# Minibinder design against a Halomonas polyketide cyclase

The target is a polyketide cyclase from Halomonas.

Target sequence: MPSFCFDTTWHIEAPIAVVFDVLTDSLHWPEWWPGLVEVQPLEAGNESGIGRTQRFVWKSRLGYYLRFDIRITRVCEPCLIEGRASGDVAGVGSWRLDGNERITRVRYRWHVRTVRPWMGVLARVARPLVTWNHHAMMREGRVGLVRHLGLSTGHSGCGAGREPSRER

Starting binder: GLSEEEKESIRKTIELYKALIKVLKVQFKGLKKDVRELPKSGKGILTEEDAAEELYELDNIHEEIKTALEMEIEAFEEALANN

Modelled complex:
């Protein structure tokens, strides 16, 4: 079955602890992440979040639904949240954060294989479209997160980020 | 050489790929229509400029997939002719 390894980087002008808290609070992601229809709690994790299992229902830009469960396998607050995916896809997803009180770099890795046969066919004949769909969903996620945190979404392609505070 | 069963499998694959090219044309038309509507939706957070960029990307992707399928068809047809 075909596999994909996607890496996405976001730069969020917010403290690392704030970004980490929002990303761990996945039950509320549907409030800000377009395309995420629902998150259902299945099992509670321990006090550090390990073992927490939730079902995610995504509606792709391509019109189909993608359903999978994520079981949290590693948490290193405030820098890492990692989980195992099972369902329509199988594999691993991880959020890695670094930064300071002003800017957080979020690095998301999604390494999965398709499980359903029709998804395998789609991946073989239309891999660029599947890739485009993933990046489109992640793009909307970044913008949604920025809005959720009350941050400016202003255009800043020139000169952005050249003068970050270095006091710490 | 190829067996008659292998040749028939290749012929069916060629027919499938030709049908996929036709289906993709319809699907990309619908997908582009959906993208044009995103800036207007209450859930959408994309600007008209973002949507235009995605439309350009989709045109490129459609051409890439179509070309790849056409190349596979040509390779399969060549295999049948040579075996």
């Amino acid at each position: 079955m075909p596999s994909f390894c996607f890496d996405t980087t976001w730069h969020i002008e917010a403290p690392i602890a704030v970004v980490f808290d929002v990303l761990t609070d996945s039950l509320h992601w549907p409030e800000w992440w377009p395309g995420l229809v629902e998150v259902q709690p299945l099992e509670a994790g321990n006090e550090s979040g390990i073992g927490r299992t939730q079902r995610f229902v995504w509606k792709s830009r391509l019109g189909y639904y993608l359903r999978f469960d994520i079981r949290i396998t590693r948490v290193c607050e405030p820098c890492l949240i990692e989980g195992r995916a099972s369902g329509d896809v199988a594999g691993v997803g991880s959020w890695r954060l670094d930064g300071n009180e002003r800017i957080t770099r979020v690095r998301y890795r999604w390494h999965v294989r398709t499980v359903r046969p029709w998804m395998g066919v789609l991946a073989r004949v239309a891999r660029p479209l599947v890739t485009w769909n993933h990046h489109a969903m992640m793009r909307e996620g970044r913008v949604g997160l920025v809005r959720h945190l009350g941050l400016s979404t202003g255009h800043s392609g020139c000169g952005a980020g050249r003068e970050p505070s270095r006091e710490r | 050489g190829l067996s008659e069963e292998e040749k028939e499998s290749i012929r069916k694959t060629i027919e499938l790929y030709k049908a996929l090219i036709k289906v993709l044309k319809v699907q990309f038309k619908g997908l582009k229509k959906d993208v044009r509507e995103l800036p207007k939706s209450g859930k959408g957070i994309l600007t008209e400029e973002d949507a235009a960029e995605e439309l350009y990307e989709l045109d490129n992707i459609h051409e890439e997939i179509k070309t790849a399928l056409e190349m596979e068809i040509e390779a399969f047809e060549e295999a049948l002719a040579n075996n």

All structures and outcomes here are predictions from modelling, and none has been checked by experiment.

## Round 1: Q27L

Binder Q27, in helix 1, has no steady contact with the target. Replacing it with leucine is predicted to be neutral, and the starting design remains the parent. L27 only grazes target L129, probably burying too little surface to matter.

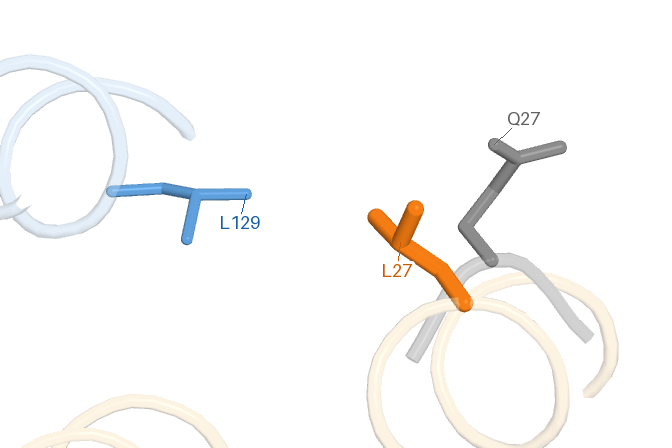
Q27L beside target L129, with the old side chain gray, the new one orange and target residues blue. These views use one predicted model apiece and draw its polar contacts as dashes; the discussion ignores those that don't recur across predictions.

## Round 2: D34P, E54D, E57D, I65F

Binder D34 in helix 1 makes no lasting contact. In helix 2, E54 forms salt bridges with target R61 and R139, E57 pairs with R139 and hydrogen-bonds to W132, and I65 rests against A126 and P128.

The variant ranks far worse and is dropped. It has no reliable placement on the target, so new contacts cannot be read. Proline may distort the helix, the shorter aspartates may fall short of their partners, or phenylalanine may crowd the surface.

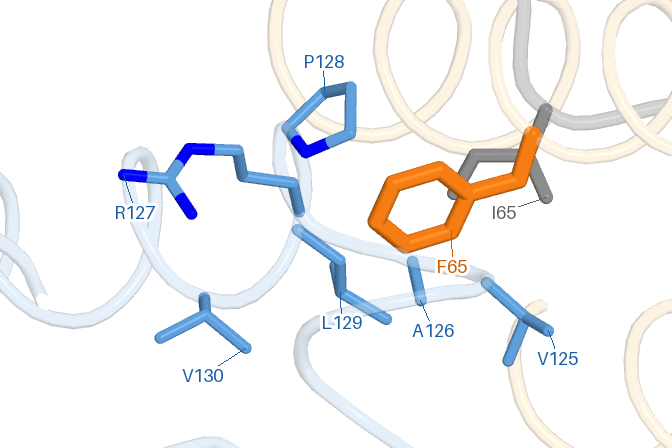
I65F overlaid on the parent's pose, near target V125 through V130.

## Round 3: L20N, V35I, L46A, I61L

Binder L20 touches target V125, V35 touches W132, and the loop residue L46 brushes R61 and E140. I61 sits against target P128, L129 and W132.

Together these mutations are computed to be highly unfavorable, and the parent stays. The binding mode becomes uncertain. Asparagine puts a polar group at a nonpolar contact, alanine removes bulk, and the other two mutations reshape side chains next to W132. Any of these could contribute.

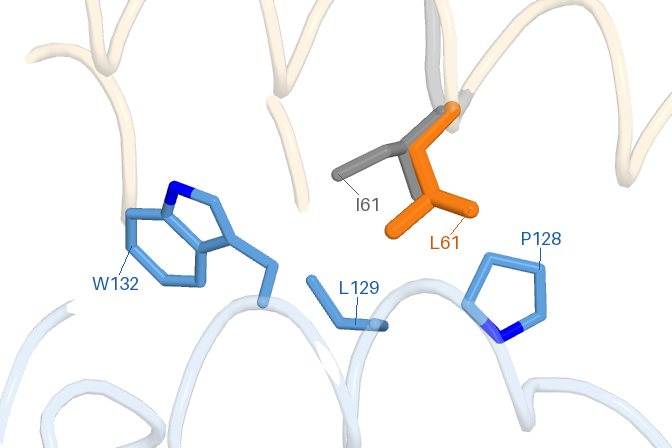
I61L superimposed on the parent's pose, with target P128, L129 and W132.

## Round 4: I45A, L58F

From the binder's loop, I45 reaches target P34, E140, V143 and R147, while L58 in helix 2 lies against W132.

The modelled interaction gets much weaker, with no dependable pose, and the pair is discarded. Alanine probably leaves the loop's contact patch unfilled, and phenylalanine may be too bulky beside the tryptophan.

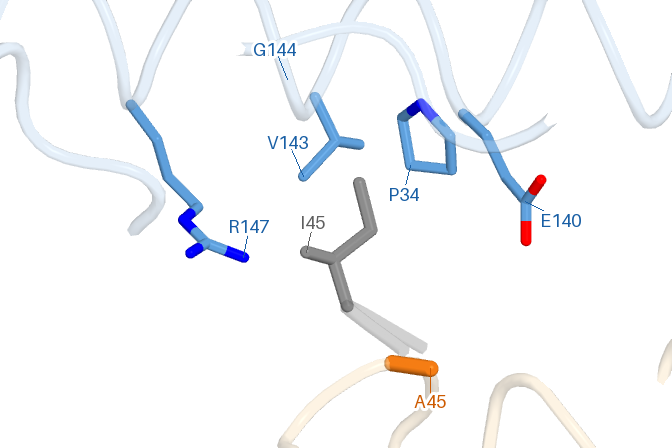
I45A laid onto the parent's pose, among target P34, E140, V143, G144 and R147.

## Round 5: V35I

Binder V35 meets target W132 from helix 1. Lengthening it to isoleucine is predicted to be deleterious, so valine stays.

I35 still contacts W132, but binder E57 loses its hydrogen bond to that residue. The extra carbon may disturb the fit around the ring, which suggests that there is little spare room here.

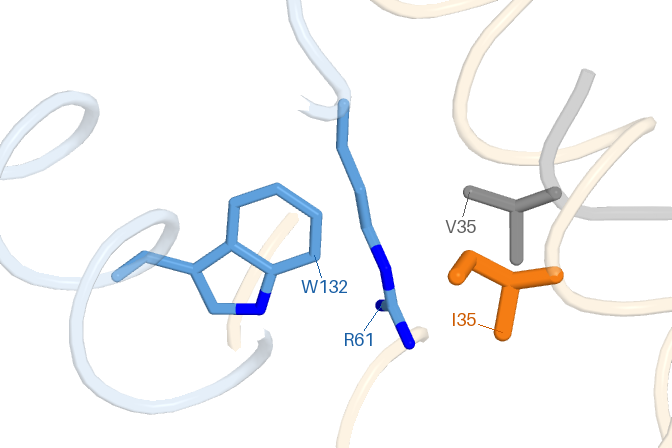
V35I with target R61 and W132.

## Round 6: E54I, I65F

Binder E54 pairs with target R61 and R139, and I65 covers A126 and P128. This variant ranks far below the parent and is set aside.

No trustworthy complex emerges. Isoleucine cannot form salt bridges, and phenylalanine may fit poorly against the small target side chains. I65F also appears in round 2, but neither round separates it from a mutation at binder position 54.

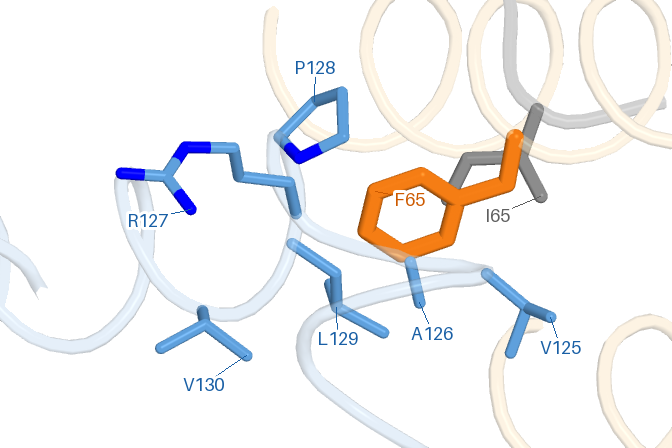
I65F placed on the parent's pose, facing target V125 through V130.

## Round 7: A68Q

Binder A68, in helix 2, has no consistent target partner. With glutamine there, the modelled interaction gets stronger, and this variant becomes the parent.

Q68 makes no steady contact either, so the contacts do not explain the gain.

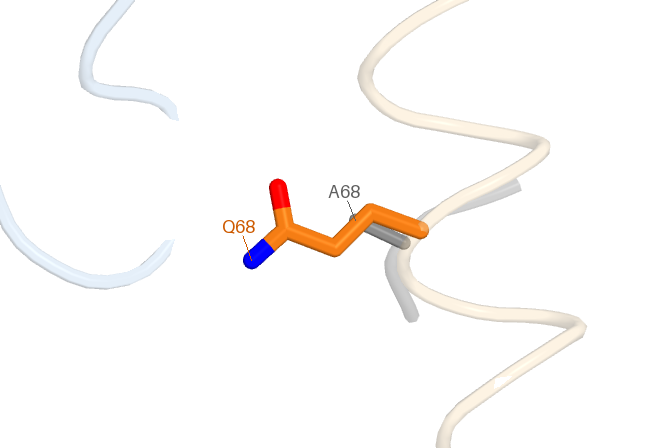
A68Q, with no target residue near enough to be drawn.

## Round 8: I45P, L46I, L58M, E64N

In the binder's loop, I45 contacts target P34, E140, V143 and R147, and L46 leans on E140. In helix 2, L58 meets target W132 and E64 meets P128.

The set is predicted to be strongly deleterious and is not kept. The binder's position is no longer well defined. Proline followed by a beta-branched residue could reshape the loop, though flexible methionine or helix-disfavoring asparagine could also be responsible.

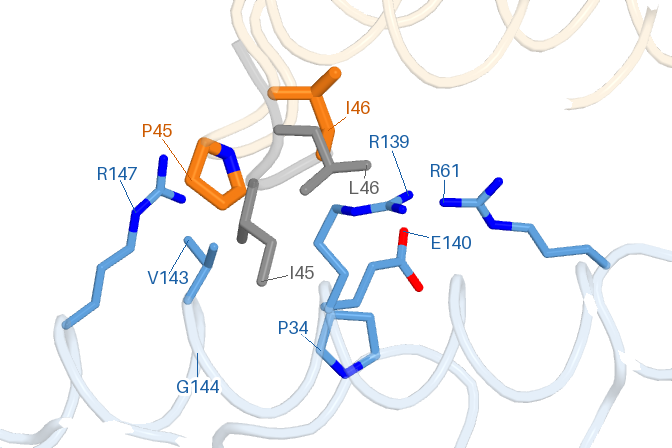
I45P and L46I overlaid on the parent's pose, near target P34, R61, R139, E140, V143 and R147.

## Round 9: E64R, I65T

Binder E64 touches target P128, and its neighbor I65 touches A126. The double mutant ranks much worse, leaving the parent unchanged.

R64 and T65 keep those partners, but the binder shifts. Its I45 leaves target P34, E54 loses the salt bridge to R61, and the hydrogen bond to W132 passes from E57 to E54. Smaller, more polar threonine may seat the helix less well, although the charge reversal cannot be excluded.

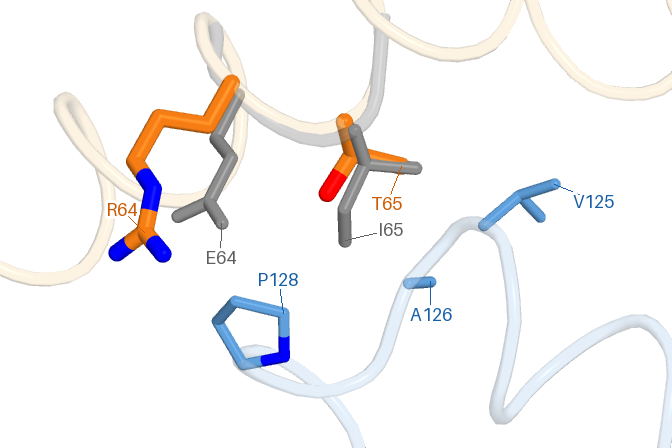
I65T and E64R with target V125, A126 and P128, the old binder laid onto the new pose.

## Round 10: V35F, E64W

In this parent, binder V35 lightly contacts target R61 and W132, and E64 lies against P128. Introducing both aromatics is computed to be very unfavorable, and neither is retained.

The model cannot place the binder with confidence. Crowding at position 35 would agree with round 5, but tryptophan at 64 may add a cost of its own.

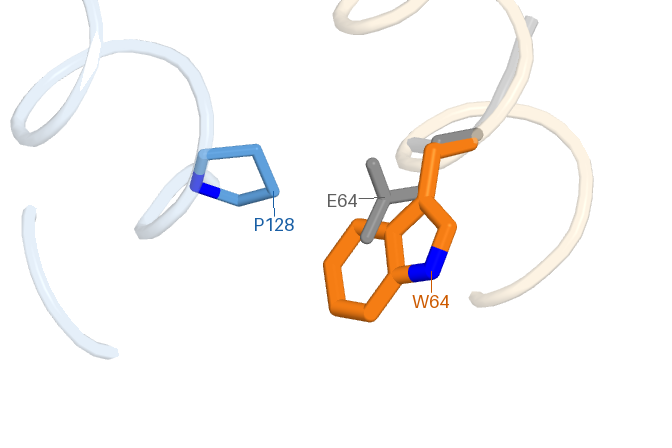
E64W superimposed on the parent's pose, beside target P128.

## Round 11: Q27L, G30N, L31I, D50E

Of these binder residues, only L31 in helix 1 has a steady partner, target L62. The combination is predicted to be beneficial, and all four mutations pass into the new parent.

I31 now reaches target L129 and W132 as well as L62, and L27 skims L62 and L129. N30 and E50 make no steady contact. Binder I45 loses target V143, and E57 loses its hydrogen bond to W132.

Broader hydrophobic packing by I31 is a plausible explanation, and replacing glycine may also steady the helix. Q27L is neutral alone in round 1, but the other mutations are not isolated.

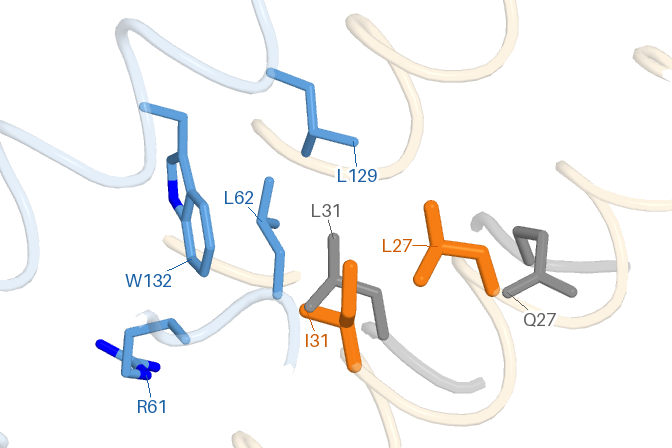
L31I and Q27L with target R61, L62, L129 and W132.

## Round 12: L38Q, E64Y

Binder L38 makes only glancing contact with target R61 and E140, as does E64 with P128. The variant ranks about level with the parent, which is retained.

Q38 keeps the same light contacts, while Y64 settles against P128. Around target W132, binder E54 gains contact and E57 regains its hydrogen bond, but V35 pulls away. Binder I65 also loses P128. These gains and losses may cancel, and an aromatic at 64 is evidently tolerable in this setting.

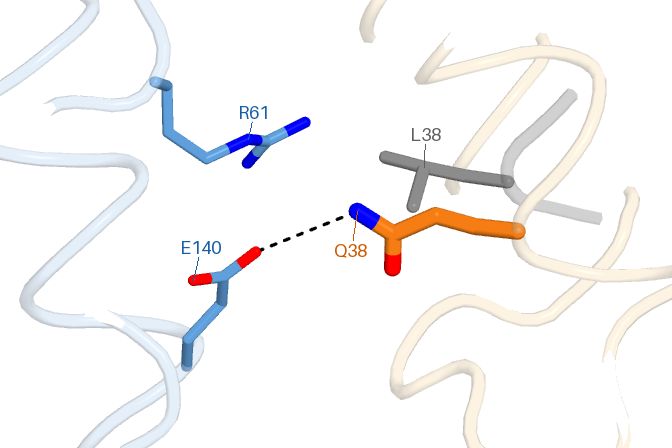
L38Q near target R61 and E140.

## Round 13: E15V, E57K

Binder E15 in helix 1 has no steady contact, and E57 rests against target W132. The modelled interaction strengthens, so both mutations are carried forward.

V15 makes no steady contact, and K57 sits near target R139, a like-charge pairing that would normally repel. Elsewhere, binder L38 closes against target R61 and E54 gains a hydrogen bond to W132. Those adjustments may outweigh the repulsion, but the gain cannot be assigned to either mutation.

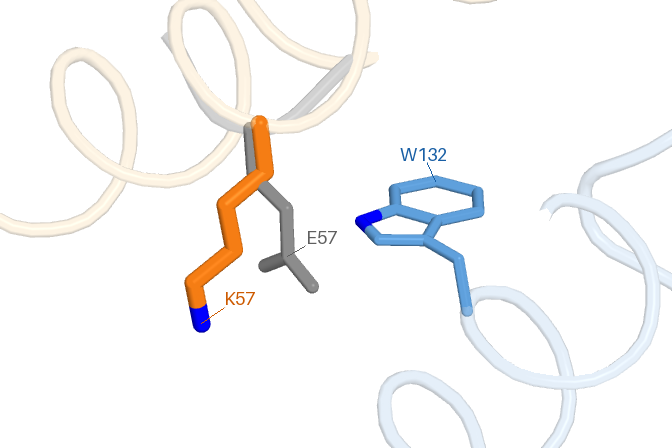
E57K beside target W132.

## Round 14: L38F, E54R

Binder L38 now contacts target R61, while E54 hydrogen-bonds to W132 and forms a salt bridge with R139. The pair is predicted to be severely deleterious and is rejected.

The pose is unresolved. Arginine at 54 would replace an attraction to target R139 with repulsion, close to binder K57. Phenylalanine at 38 may also crowd target R61.

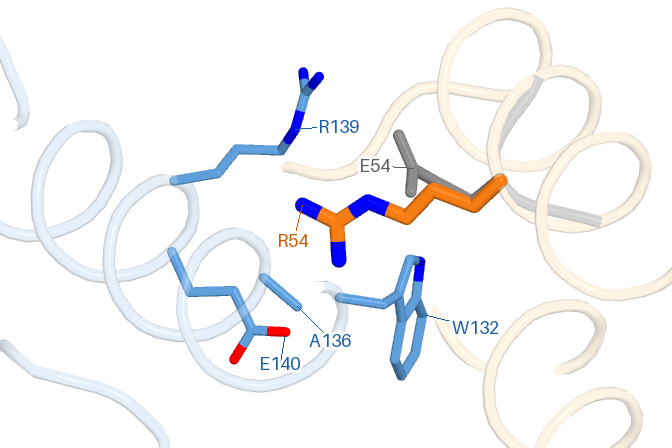
E54R laid onto the parent's pose, with target W132, A136, R139 and E140.

## Round 15: I45V, E54F

Binder I45 touches target E140, and E54 engages W132 and R139. The modelled interaction becomes far weaker, and the parent stands.

No credible pose is found. Phenylalanine can supply neither the glutamate's salt bridge nor its hydrogen bond, and valine shortens the loop's reach.

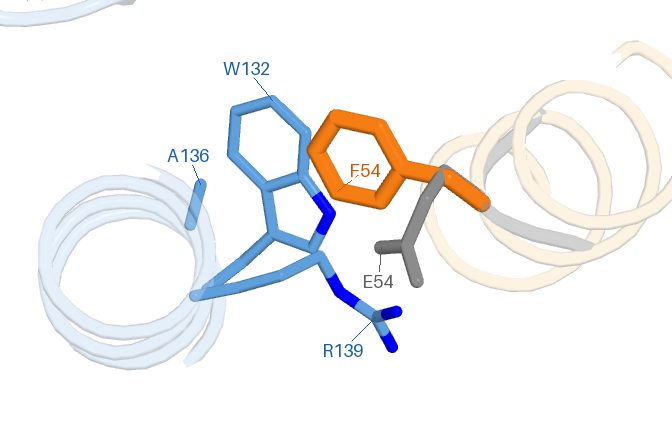
E54F overlaid on the parent's pose, near target W132, A136 and R139.

## The final design

The best design comes from round 13 and carries E15V, Q27L, G30N, L31I, D50E, E57K and A68Q. It ranks far better than the start, and its interface is predicted with confidence.

Final binder: GLSEEEKESIRKTIVLYKALIKVLKVLFKNIKKDVRELPKSGKGILTEEEAAEELYKLDNIHEEIKTQLEMEIEAFEEALANN

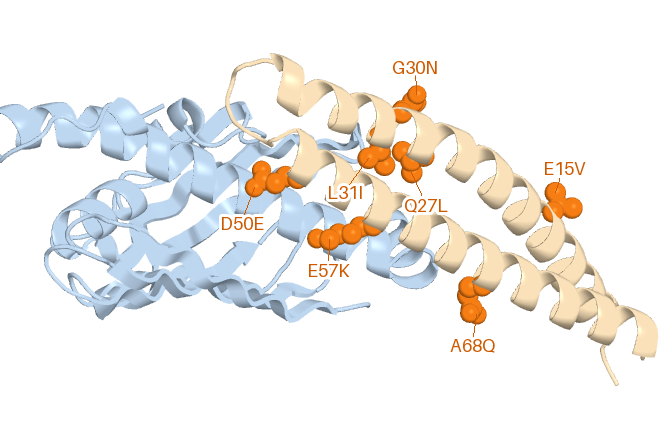
The final complex, with the target pale blue, the binder pale orange and side chains that differ from the start as orange spheres.

## What the predictions favor

The predictions favor close-fitting nonpolar side chains around target W132 and L129. Binder I31, V35, L58 and I61 surround the tryptophan, while F28, I31 and I61 meet the leucine. I65 and L69 extend this surface over target V125, A126 and P128. Keep position 35 small, since even isoleucine ranks worse.

Target R139 appears to want acidic partners, supplied in the final model by binder E50 and E54, the latter also hydrogen-bonding to W132. Every variant replacing E54, even with aspartate, ranks far worse. Position 57 need not be acidic.

In the binder's loop, I45 and L46 lie against target E140 and R139, and K43 makes a backbone hydrogen bond to R147. The models argue against shrinking I45, introducing proline there, or replacing L58 or I65, although these mutations, like those at E54, only appear in combinations. Binder positions 27, 38 and 64 accept some substitutions, and the gain from A68Q suggests that positions without direct contacts also deserve attention.